Side-chain swaps in a minibinder against an Actinomyces graevenitzii DUF3052 domain-containing protein

Target sequence: MSLNHDGTTSAATRLGFEAGQIIQEYYFDDDADMALRAQLEEALGNQLVDEDYADVVDGAIAWWREEDGGVDELTDLLVDVAANLDGEGLIWVFTPKARSAGAVSPIVVEEAAGNAGMHATSARQVSDAWSGVRISSRRK

Starting binder sequence: PEEEILKLSKPKRQRIKRLYKFFLSEEGLEPGSEEAERKFDEFYDFLMEKAKERGDEVLIEFLENVPPEVLEYILKLKR

Predicted structure:
């Protein structure tokens, strides 16, 4: 079954992912948005693969908080993410929303993406507690 | 030490590893070096601080109740 499940816009569609894609998840912990994760997995028709997955993926999500590092550390993560992509892919970096504990400015994410040879294409709130920055790994 | 590790989920153990990598980077230390080993008590304090900042009661309780050797073992587990 490769189809979305319902008549509402799915989490995968809102983020730009498609049913059947293999999406790798980085830096997951119990502060993540479990409802968003479940909606995404349902729309994809498979589970997210974790950081240890050693094969080609179609895209990635990362849960990034201030404690995870600064620009240099996020740059390093995005380079690692790119290594598993099949030449191109869609990446979302989720950060705690502005003015909450652990918040990270979209400017930091944009800079890290540029350092990694990618570019941020948009920023938006993705759930009640999390913002997200969309990154394209193609278009040098 | 295996029983104590099972008190933490895999994501939580991976958080510990990421924080150690960040700690070493901020200190300018090489993983596995003698200097890194000498800084282990400082890493413990750093990790407790990060757990308290997030209010991570599971991690706080773990750190308060396990000997340092268990933490060192977690850091040696494969990615």
């Amino acid at each position: 079954m490769s189809l979305n499940h319902d008549g509402t816009t799915s989490a995968a569609t809102r983020l730009g992912f498609e049913a059947g894609q293999i999406i790798q998840e980085y830096y997951f912990d119990d502060d993540a948005d479990m409802a968003l994760r479940a909606q995404l997995e349902e729309a994809l028709g498979n589970q997210l693969v974790d950081e240890d997955y050693a094969d080609v993926v179609d895209g990635a999500i990362a849960w990034w908080r201030e404690e995870d590092g600064g620009v240099d550390e996020l740059t390093d993560l995005l380079v690692d993410v790119a290594a598993n992509l099949d030449g191109e892919g869609l990446i979302w970096v989720f950060t705690p929303k502005a003015r909450s504990a652990g918040a990270v400015s979209p400017i930091v994410v944009e800079e890290a993406a540029g350092n990694a040879g990618m570019h941020a294409t948009s920023a938006r709130q993705v759930s009640d507690a999390w913002s997200g920055v969309r990154i394209s790994s193609r278009r040098k | 030490p295996e029983e104590e590790i099972l008190k933490l989920s895999k994501p939580k153990r991976q958080r510990i590893k990421r924080l150690y990598k960040f700690f070493l980077s901020e200190e300018g230390l090489e993983p596995g070096s003698e200097e890194a080993e000498r800084k282990f008590d400082e890493f413990y304090d750093f990790l407790m601080e990060k757990a308290k900042e997030r209010g991570d009661e599971v991690l706080i309780e773990f750190l308060e109740n396990v000997p340092p050797e268990v933490l060192e073992y977690i850091l040696k587990l494969k990615r």

None of these binders was made or assayed, so every structure and every effect on binding is a computed prediction.

The first mutant, L6K/Q14R, was predicted to strengthen binding relative to the starting binder. Position 6, in the binder's first helix, had no lasting contact with the target as either leucine or lysine. In the second helix, Gln14 had only grazed the target's Glu51 and Asp52, whereas Arg14 formed salt bridges with Asp50 and Asp52 and lay against Glu51. Arginine suits such an acidic loop because its long side chain ends in a broad, positively charged group that can engage neighboring carboxylates. Elsewhere, the binder's Pro11 gained contact with the target's Asp29, and the binder's Arg18 was no longer close to the like charge of the target's Arg65. The contacts pointed to Q14R as the likelier cause, but neither swap was tried alone. Both were carried forward in the new parent sequence.

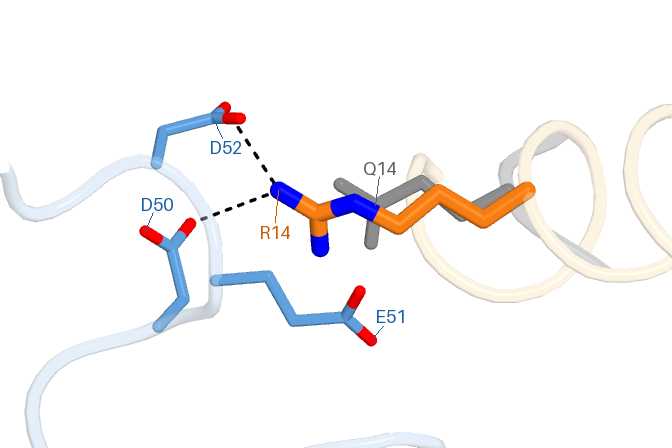
Q14R beside the target's Asp50, Glu51 and Asp52, with the old side chain in gray, the new one in orange and target residues in blue. Dashes in these pictures mark polar contacts in a single prediction; the text follows the consensus of the predictions, so the two can differ.

R54K, in the binder's third helix, was predicted to weaken binding. Arg54 had formed salt bridges with the target's Asp29, Asp31 and Glu67, and had rested against Asp31 and Arg65 despite sharing the latter's charge. Lys54 kept the bridges to Asp31 and Glu67 but lost the one to Asp29, and it remained near Arg65 without packing against it. The binder's Pro11 also lost contact with Asp29, and its Arg18 returned to the vicinity of Arg65. Since the charge was unchanged, lysine's smaller tip probably could not span the acidic cluster as arginine's did. The parent sequence kept Arg54.

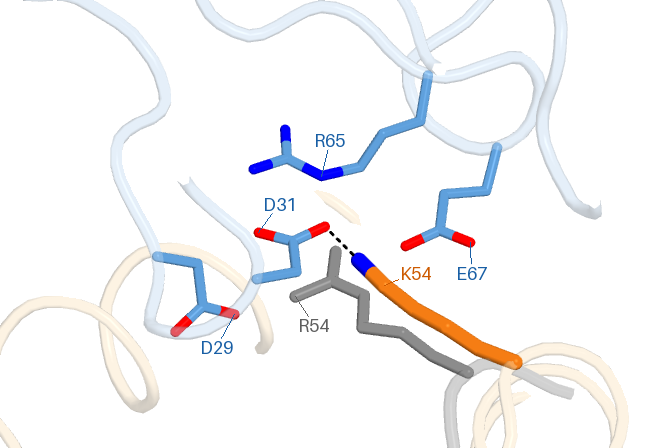
R54K with the target's Asp29, Asp31, Arg65 and Glu67.

With K10Y, binding was predicted to weaken sharply. Lys10, in the binder's second helix, had formed salt bridges with the target's Asp50 and Asp52. The mutant could not be placed on the target with confidence, so there were no new contacts to read. Tyrosine can donate a hydrogen bond to a carboxylate but cannot offset its charge, which may have mattered beside so acidic a loop. The swap was dropped.

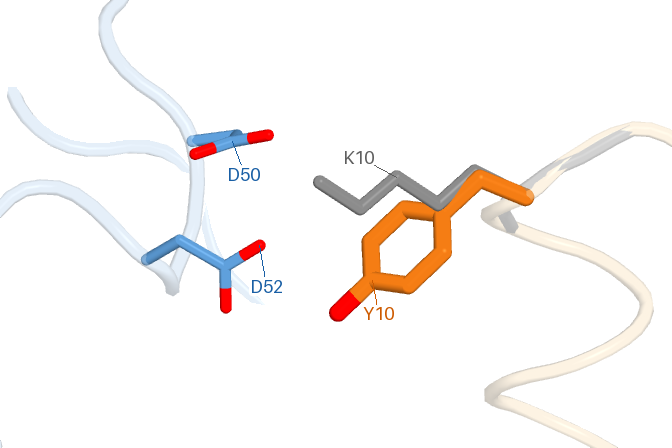
K10Y laid onto the parent's pose, near the target's Asp50 and Asp52.

The double mutant K12F/K50Y was predicted to bind far more weakly than the parent sequence. The binder's Lys12, in the second helix, had lain along the target's Asp29 and formed salt bridges with Asp29 and Asp30, while its Lys50, in the third helix, had merely brushed the target's Glu67. No reliable complex emerged once both were aromatic. Lys12 had more to lose, and a phenylalanine ring offers little to exposed carboxylates, but this mutant could not separate the two swaps. Neither was kept.

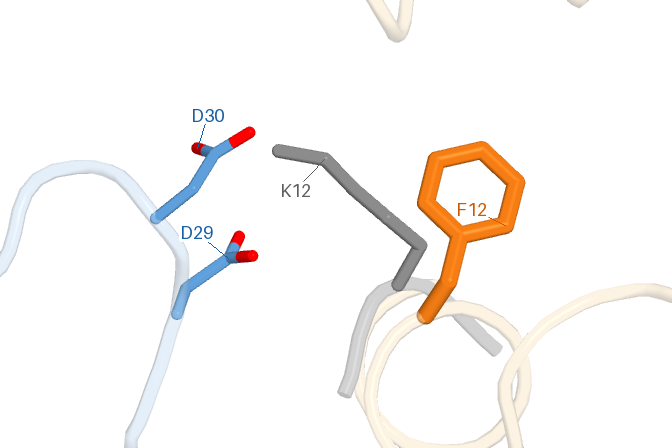
K12F superimposed on the parent's pose, with the target's Asp29 and Asp30.

R14L/R54H was predicted to weaken binding greatly. The binder's Arg14 had paired with the target's Asp50 and Asp52, and its Arg54 with Asp29, Asp31 and Glu67. Leucine carries no charge, and histidine is shorter than arginine and mostly neutral at physiological pH, so the mutant probably gave up attraction at both acidic patches together. Its position on the target was uncertain, and the share of each swap was unknown. Both arginines stayed in the parent sequence.

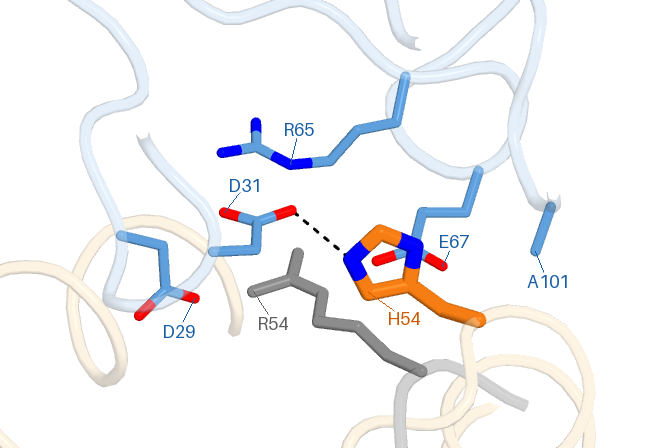
R54H with the target's Asp29, Asp31, Arg65, Glu67 and Ala101.

For P11K/L24M, the prediction was a large weakening of binding. Both positions belong to the binder's second helix, where Pro11 had nestled against the target's Phe28 and Asp29 and Leu24 had made no persistent contact with the target. The mutant had no dependable binding orientation. A long, charged lysine may have fitted poorly where the compact proline ring met Phe28, or methionine may have disturbed the binder's own packing. Either way, an extra positive charge did not guarantee a gain against this acidic surface, and the pair was discarded.

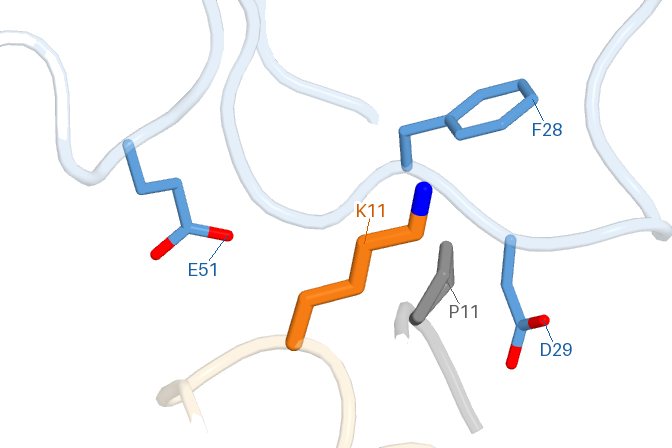
P11K beside the target's Phe28, Asp29 and Glu51.

On its own, R54Q was predicted to weaken binding severely. Glutamine is polar and can form hydrogen bonds, but it is neutral and shorter than arginine, so it could not reproduce the salt bridges from the binder's Arg54 to the target's Asp29, Asp31 and Glu67. No trustworthy placement was found. Read alongside the milder loss with lysine, this suggested that positive charge was the main requirement at position 54 and that arginine's shape added to it. The parent sequence was unchanged.

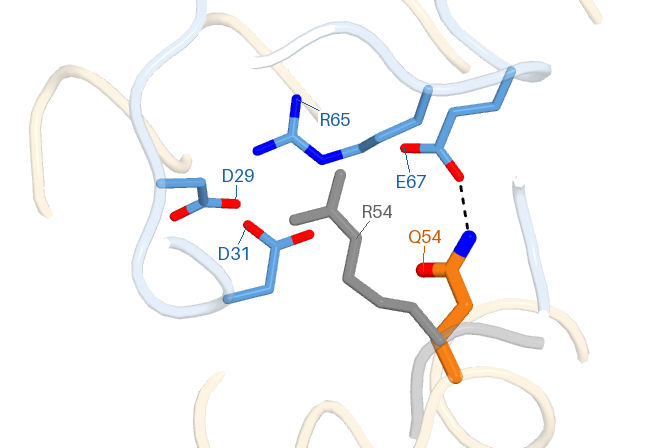
R54Q among the target's Asp29, Asp31, Arg65 and Glu67.

The conservative swap K50R was predicted to weaken binding. The binder's Lys50 had only skimmed the target's Glu67, and Arg50 packed against that residue more fully, though without forming a salt bridge. Meanwhile the binder's Pro11 lost its contact with the target's Asp29. The bulkier side chain may have nudged the binder out of position, but these small changes did not clearly explain the result. Lys50 was retained.

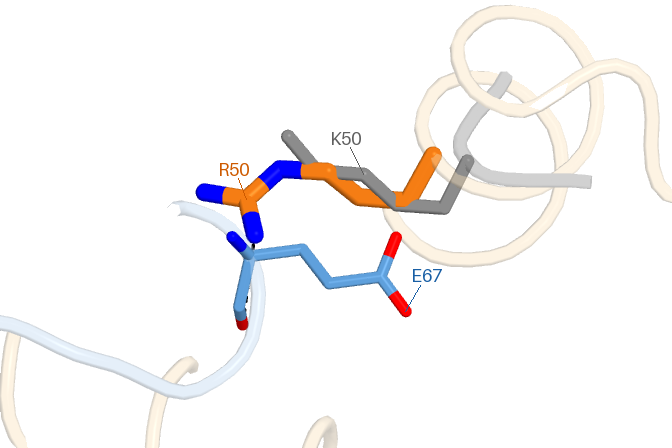
K50R next to the target's Glu67.

Reversing a charge with K12E was predicted to weaken binding drastically. The binder's Lys12 had formed salt bridges with the target's Asp29 and Asp30, and a glutamate in its place would present a negative charge to those same carboxylates. The mutant could not be docked with any certainty, consistent with attraction having turned into repulsion. It was set aside.

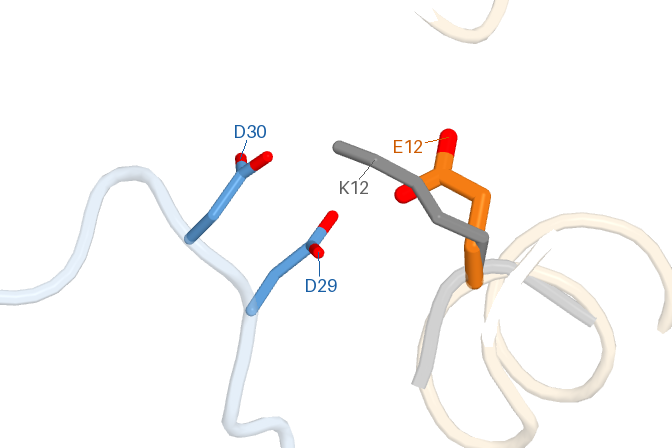
K12E laid onto the parent's pose, facing the target's Asp29 and Asp30.

K12M was likewise predicted to bind much more weakly, and it too lacked a reliable orientation on the target. Methionine resembles lysine in being long, flexible and unbranched, so it might have preserved the packing against the target's Asp29, but it could not form salt bridges with Asp29 or Asp30. Repulsion was therefore not needed to explain a loss at binder position 12, since removing the positive charge appeared to be enough. The parent sequence kept its lysine.

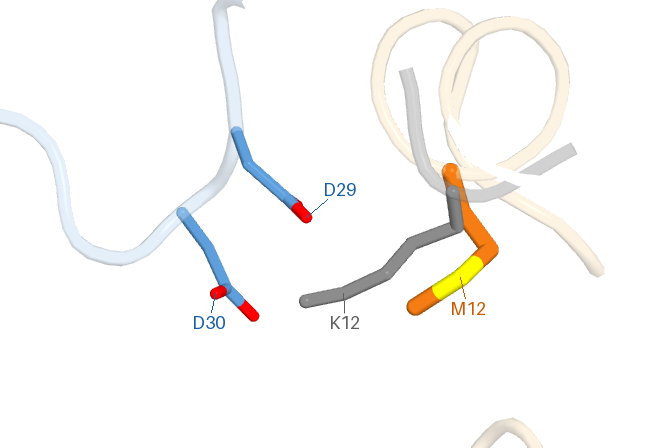
K12M with the target's Asp29 and Asp30.

S25K, toward the far end of the binder's second helix, was predicted to strengthen binding. The short Ser25 had made no regular contact with the target, whereas Lys25 reached a salt bridge with Glu73, in one of the target's helices. No other contact changed. The swap seemed to extend the interface by bringing a long, positive side chain within range of an unused acid, at no cost to the existing pairs. This mutant became the parent sequence.

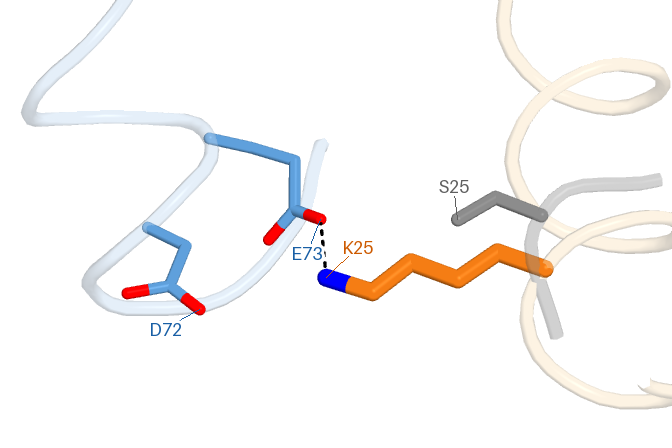
S25K near the target's Asp72 and Glu73.

F22V was predicted to strengthen binding over that new parent sequence. The binder's Phe22, also in the second helix, had rested on the target's Gly69 in the starting complex but by now had no consistent contact. Val22 lightly touched the target's Glu67, Asp68 and Gly69, and the larger changes occurred around it. The binder's Lys25 gained a salt bridge to the target's Asp72. The binder's Arg18 exchanged its bridge to Glu51 for one to Asp68, again coming near the target's Arg65, and Pro11 lost contact with the target's Asp29. Removing the bulky ring may have let this end of the helix settle closer to the acidic stretch from Asp68 to Glu73. Val22 was carried forward in the parent sequence.

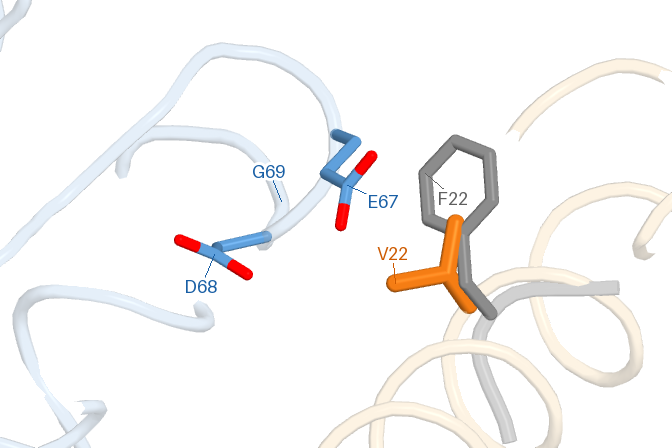
F22V beside the target's Glu67, Asp68 and Gly69.

K10Y, tried again in this background, was predicted to weaken binding, though less severely than before. The binder's Lys10 now had a salt bridge only to the target's Asp52. Tyr10 packed against that aspartate and hydrogen-bonded to it, while the binder's Arg14 lost its bridge to the target's Asp50. A neutral hydrogen bond was apparently an incomplete substitute for a charge pair. The contacts gained around Lys25 may have helped the complex hold its orientation this time, but Lys10 was still preferred and was kept.

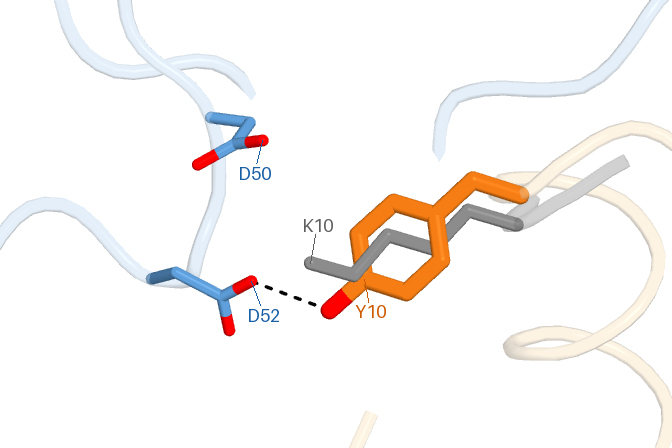
K10Y with the target's Asp50 and Asp52.

A large weakening of binding was predicted for R15Y. Arg15, in the binder's second helix, had formed a salt bridge with the target's Glu67, the loop-adjacent acid also engaged by the binder's Arg54. With tyrosine there, the binding orientation became uncertain. The lost charge, the poor fit of a rigid ring, or both could have been responsible. Arg15 remained in the parent sequence.

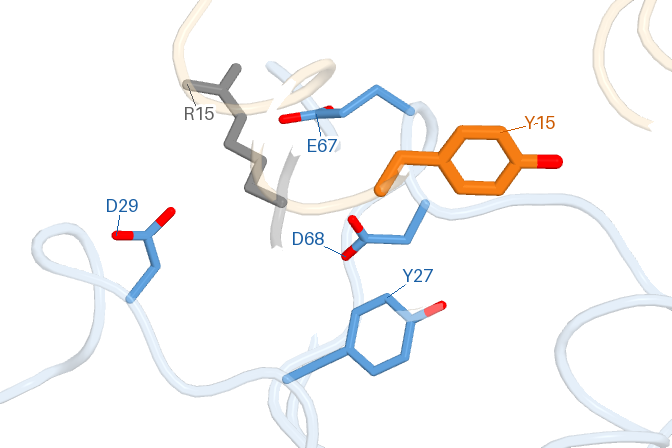
R15Y among the target's Tyr27, Asp29, Glu67 and Asp68.

R54M was predicted to weaken binding markedly and gave no credible complex. Methionine could mimic the nonpolar stalk of the binder's Arg54, which might serve for packing against the target's Asp31 and Arg65, but it could not replace the salt bridges to Asp29, Asp31 and Glu67. It also removed the like-charge pairing with Arg65, a relief that evidently fell short of compensating. The swap was not adopted.

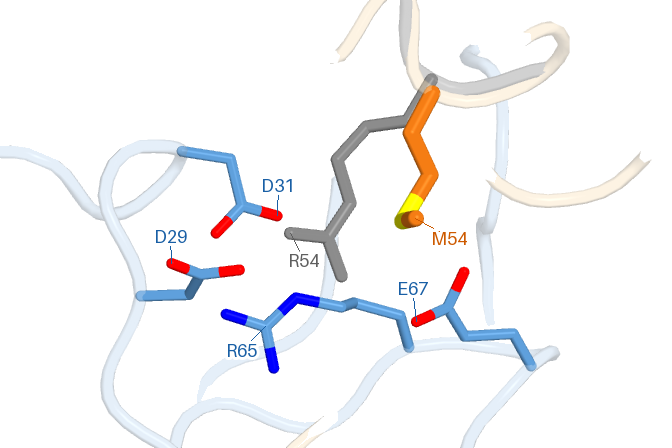
R54M overlaid on the parent's pose, with the target's Asp29, Asp31, Arg65 and Glu67.

P11A was predicted to leave binding essentially unchanged. The binder's Pro11 had sat against the target's Phe28, and Ala11 kept that contact while also touching Asp29. The proline ring was thus not essential, and another small, nonpolar side chain seemed to fill the space equally well. That was compatible with lysine having been a poor fit in the earlier double mutant, though it did not prove it. With no clear gain, the parent sequence kept Pro11.

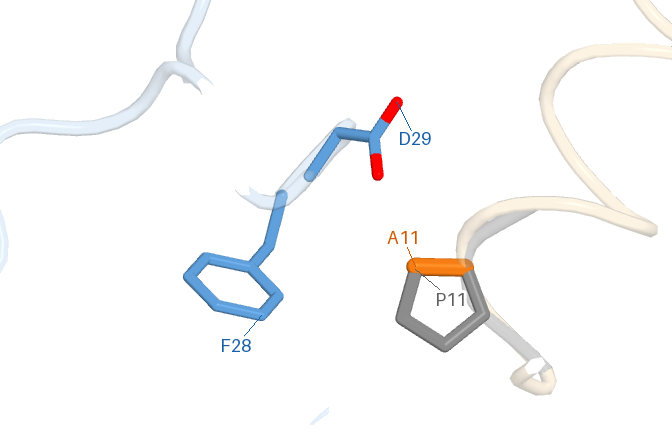
P11A against the target's Phe28 and Asp29.

K25A/R54V was predicted to weaken binding by a wide margin. The binder's Lys25 had formed salt bridges with the target's Asp72 and Glu73 and lain against Glu73, while its Arg54 had held Asp29, Asp31 and Glu67. Alanine and valine are short and uncharged, so neither could take over those roles, and the mutant's placement was unreliable. Other neutral swaps at position 54 had been very damaging alone, so the result said little about the separate cost of K25A. Both swaps were dropped.

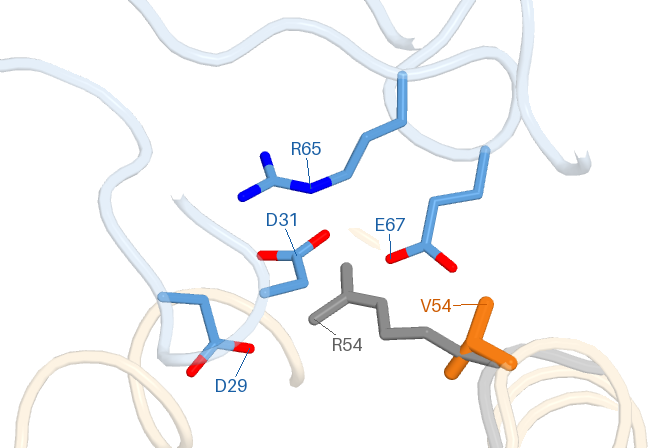
R54V laid onto the parent's pose, near the target's Asp29, Asp31, Arg65 and Glu67.

When K12E was repeated in the current parent sequence, binding was again predicted to weaken sharply, with no well-defined complex. The binder's Lys12 had still been paired with the target's Asp29 and Asp30. The salt bridges gained farther along the helix apparently could not make up for a negative charge facing this loop, and Lys12 stayed.

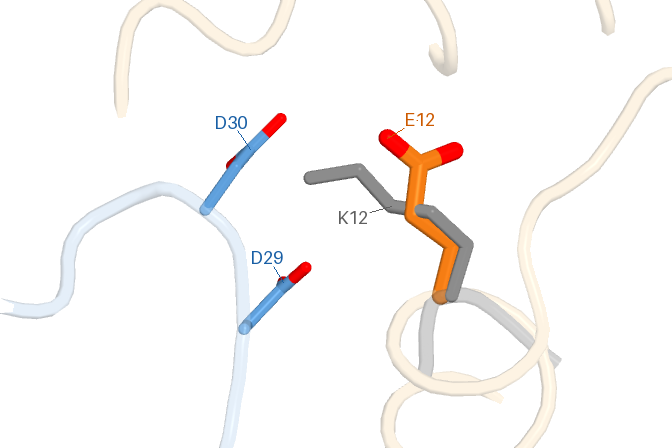
K12E superimposed on the parent's pose, beside the target's Asp29 and Asp30.

K12L/R15M was predicted to bind far more weakly than the parent sequence. The swaps put hydrophobic side chains on adjacent turns of the binder's second helix, where Lys12 had paired with the target's Asp29 and Asp30 and Arg15 with Glu67. The mutant could not be positioned with confidence. The individual effects were not separable, but the result agreed with the single swaps at both positions, where each loss of positive charge had been costly. Neither swap was carried forward.

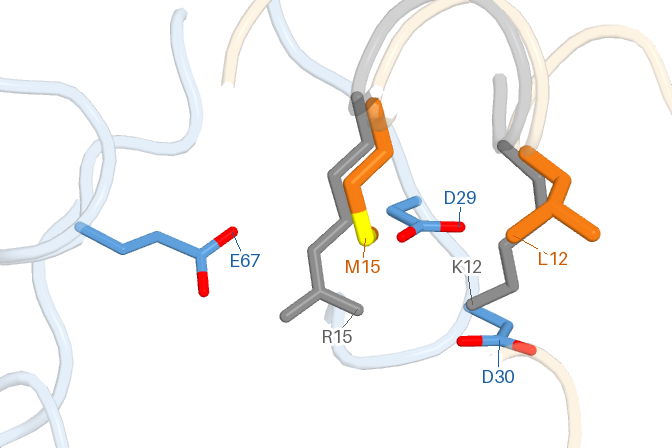
K12L/R15M laid onto the parent's pose, with the target's Asp29, Asp30 and Glu67.

The best design overall was L6K/Q14R/F22V/S25K. It was predicted to bind far more strongly than the starting binder, and its interface was modelled with confidence.

Final binder sequence: PEEEIKKLSKPKRRRIKRLYKVFLKEEGLEPGSEEAERKFDEFYDFLMEKAKERGDEVLIEFLENVPPEVLEYILKLKR

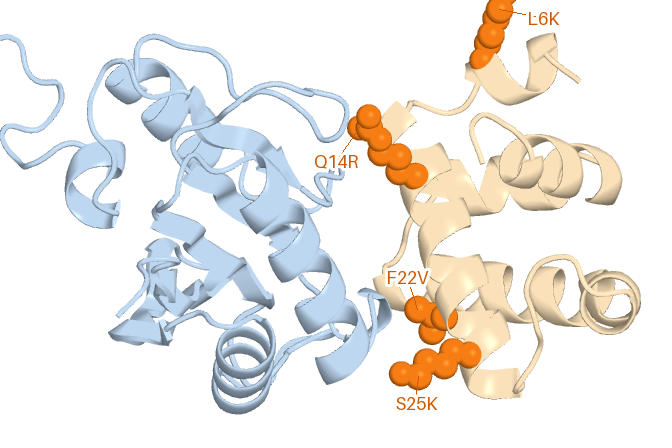
The whole final complex, with the target in pale blue, the binder in pale orange and the side chains that differ from the start as orange spheres.

Taken together, the predictions favored a binder that met the target's acidic loops and helices with long, positively charged side chains, mostly from its second helix. Lys12 served the target's Asp29 and Asp30, Arg15 served Glu67, and Arg54 reached from the third helix to Asp29, Asp31 and Glu67, where arginine did better than lysine. Around these, the binder's Lys10 and Arg14 covered the target's loop from Asp50 to Asp52, its Arg18 paired with Asp68, and its Lys25 extended the interface to Asp72 and Glu73.

Between the charges, the predictions favored modest nonpolar side chains: proline or alanine at binder position 11 against the target's Phe28, and valine over phenylalanine at position 22. The binder's Leu19 also lay against the target's Glu67, and its Arg18 against Tyr27, though neither was varied. The swaps to avoid were neutral ones at binder positions 12, 15 and 54, an acid at position 12, tyrosine at position 10, and the enlargement of Lys50 to arginine. Added positive charge was favored most clearly where it reached a target carboxylate and formed a new salt bridge.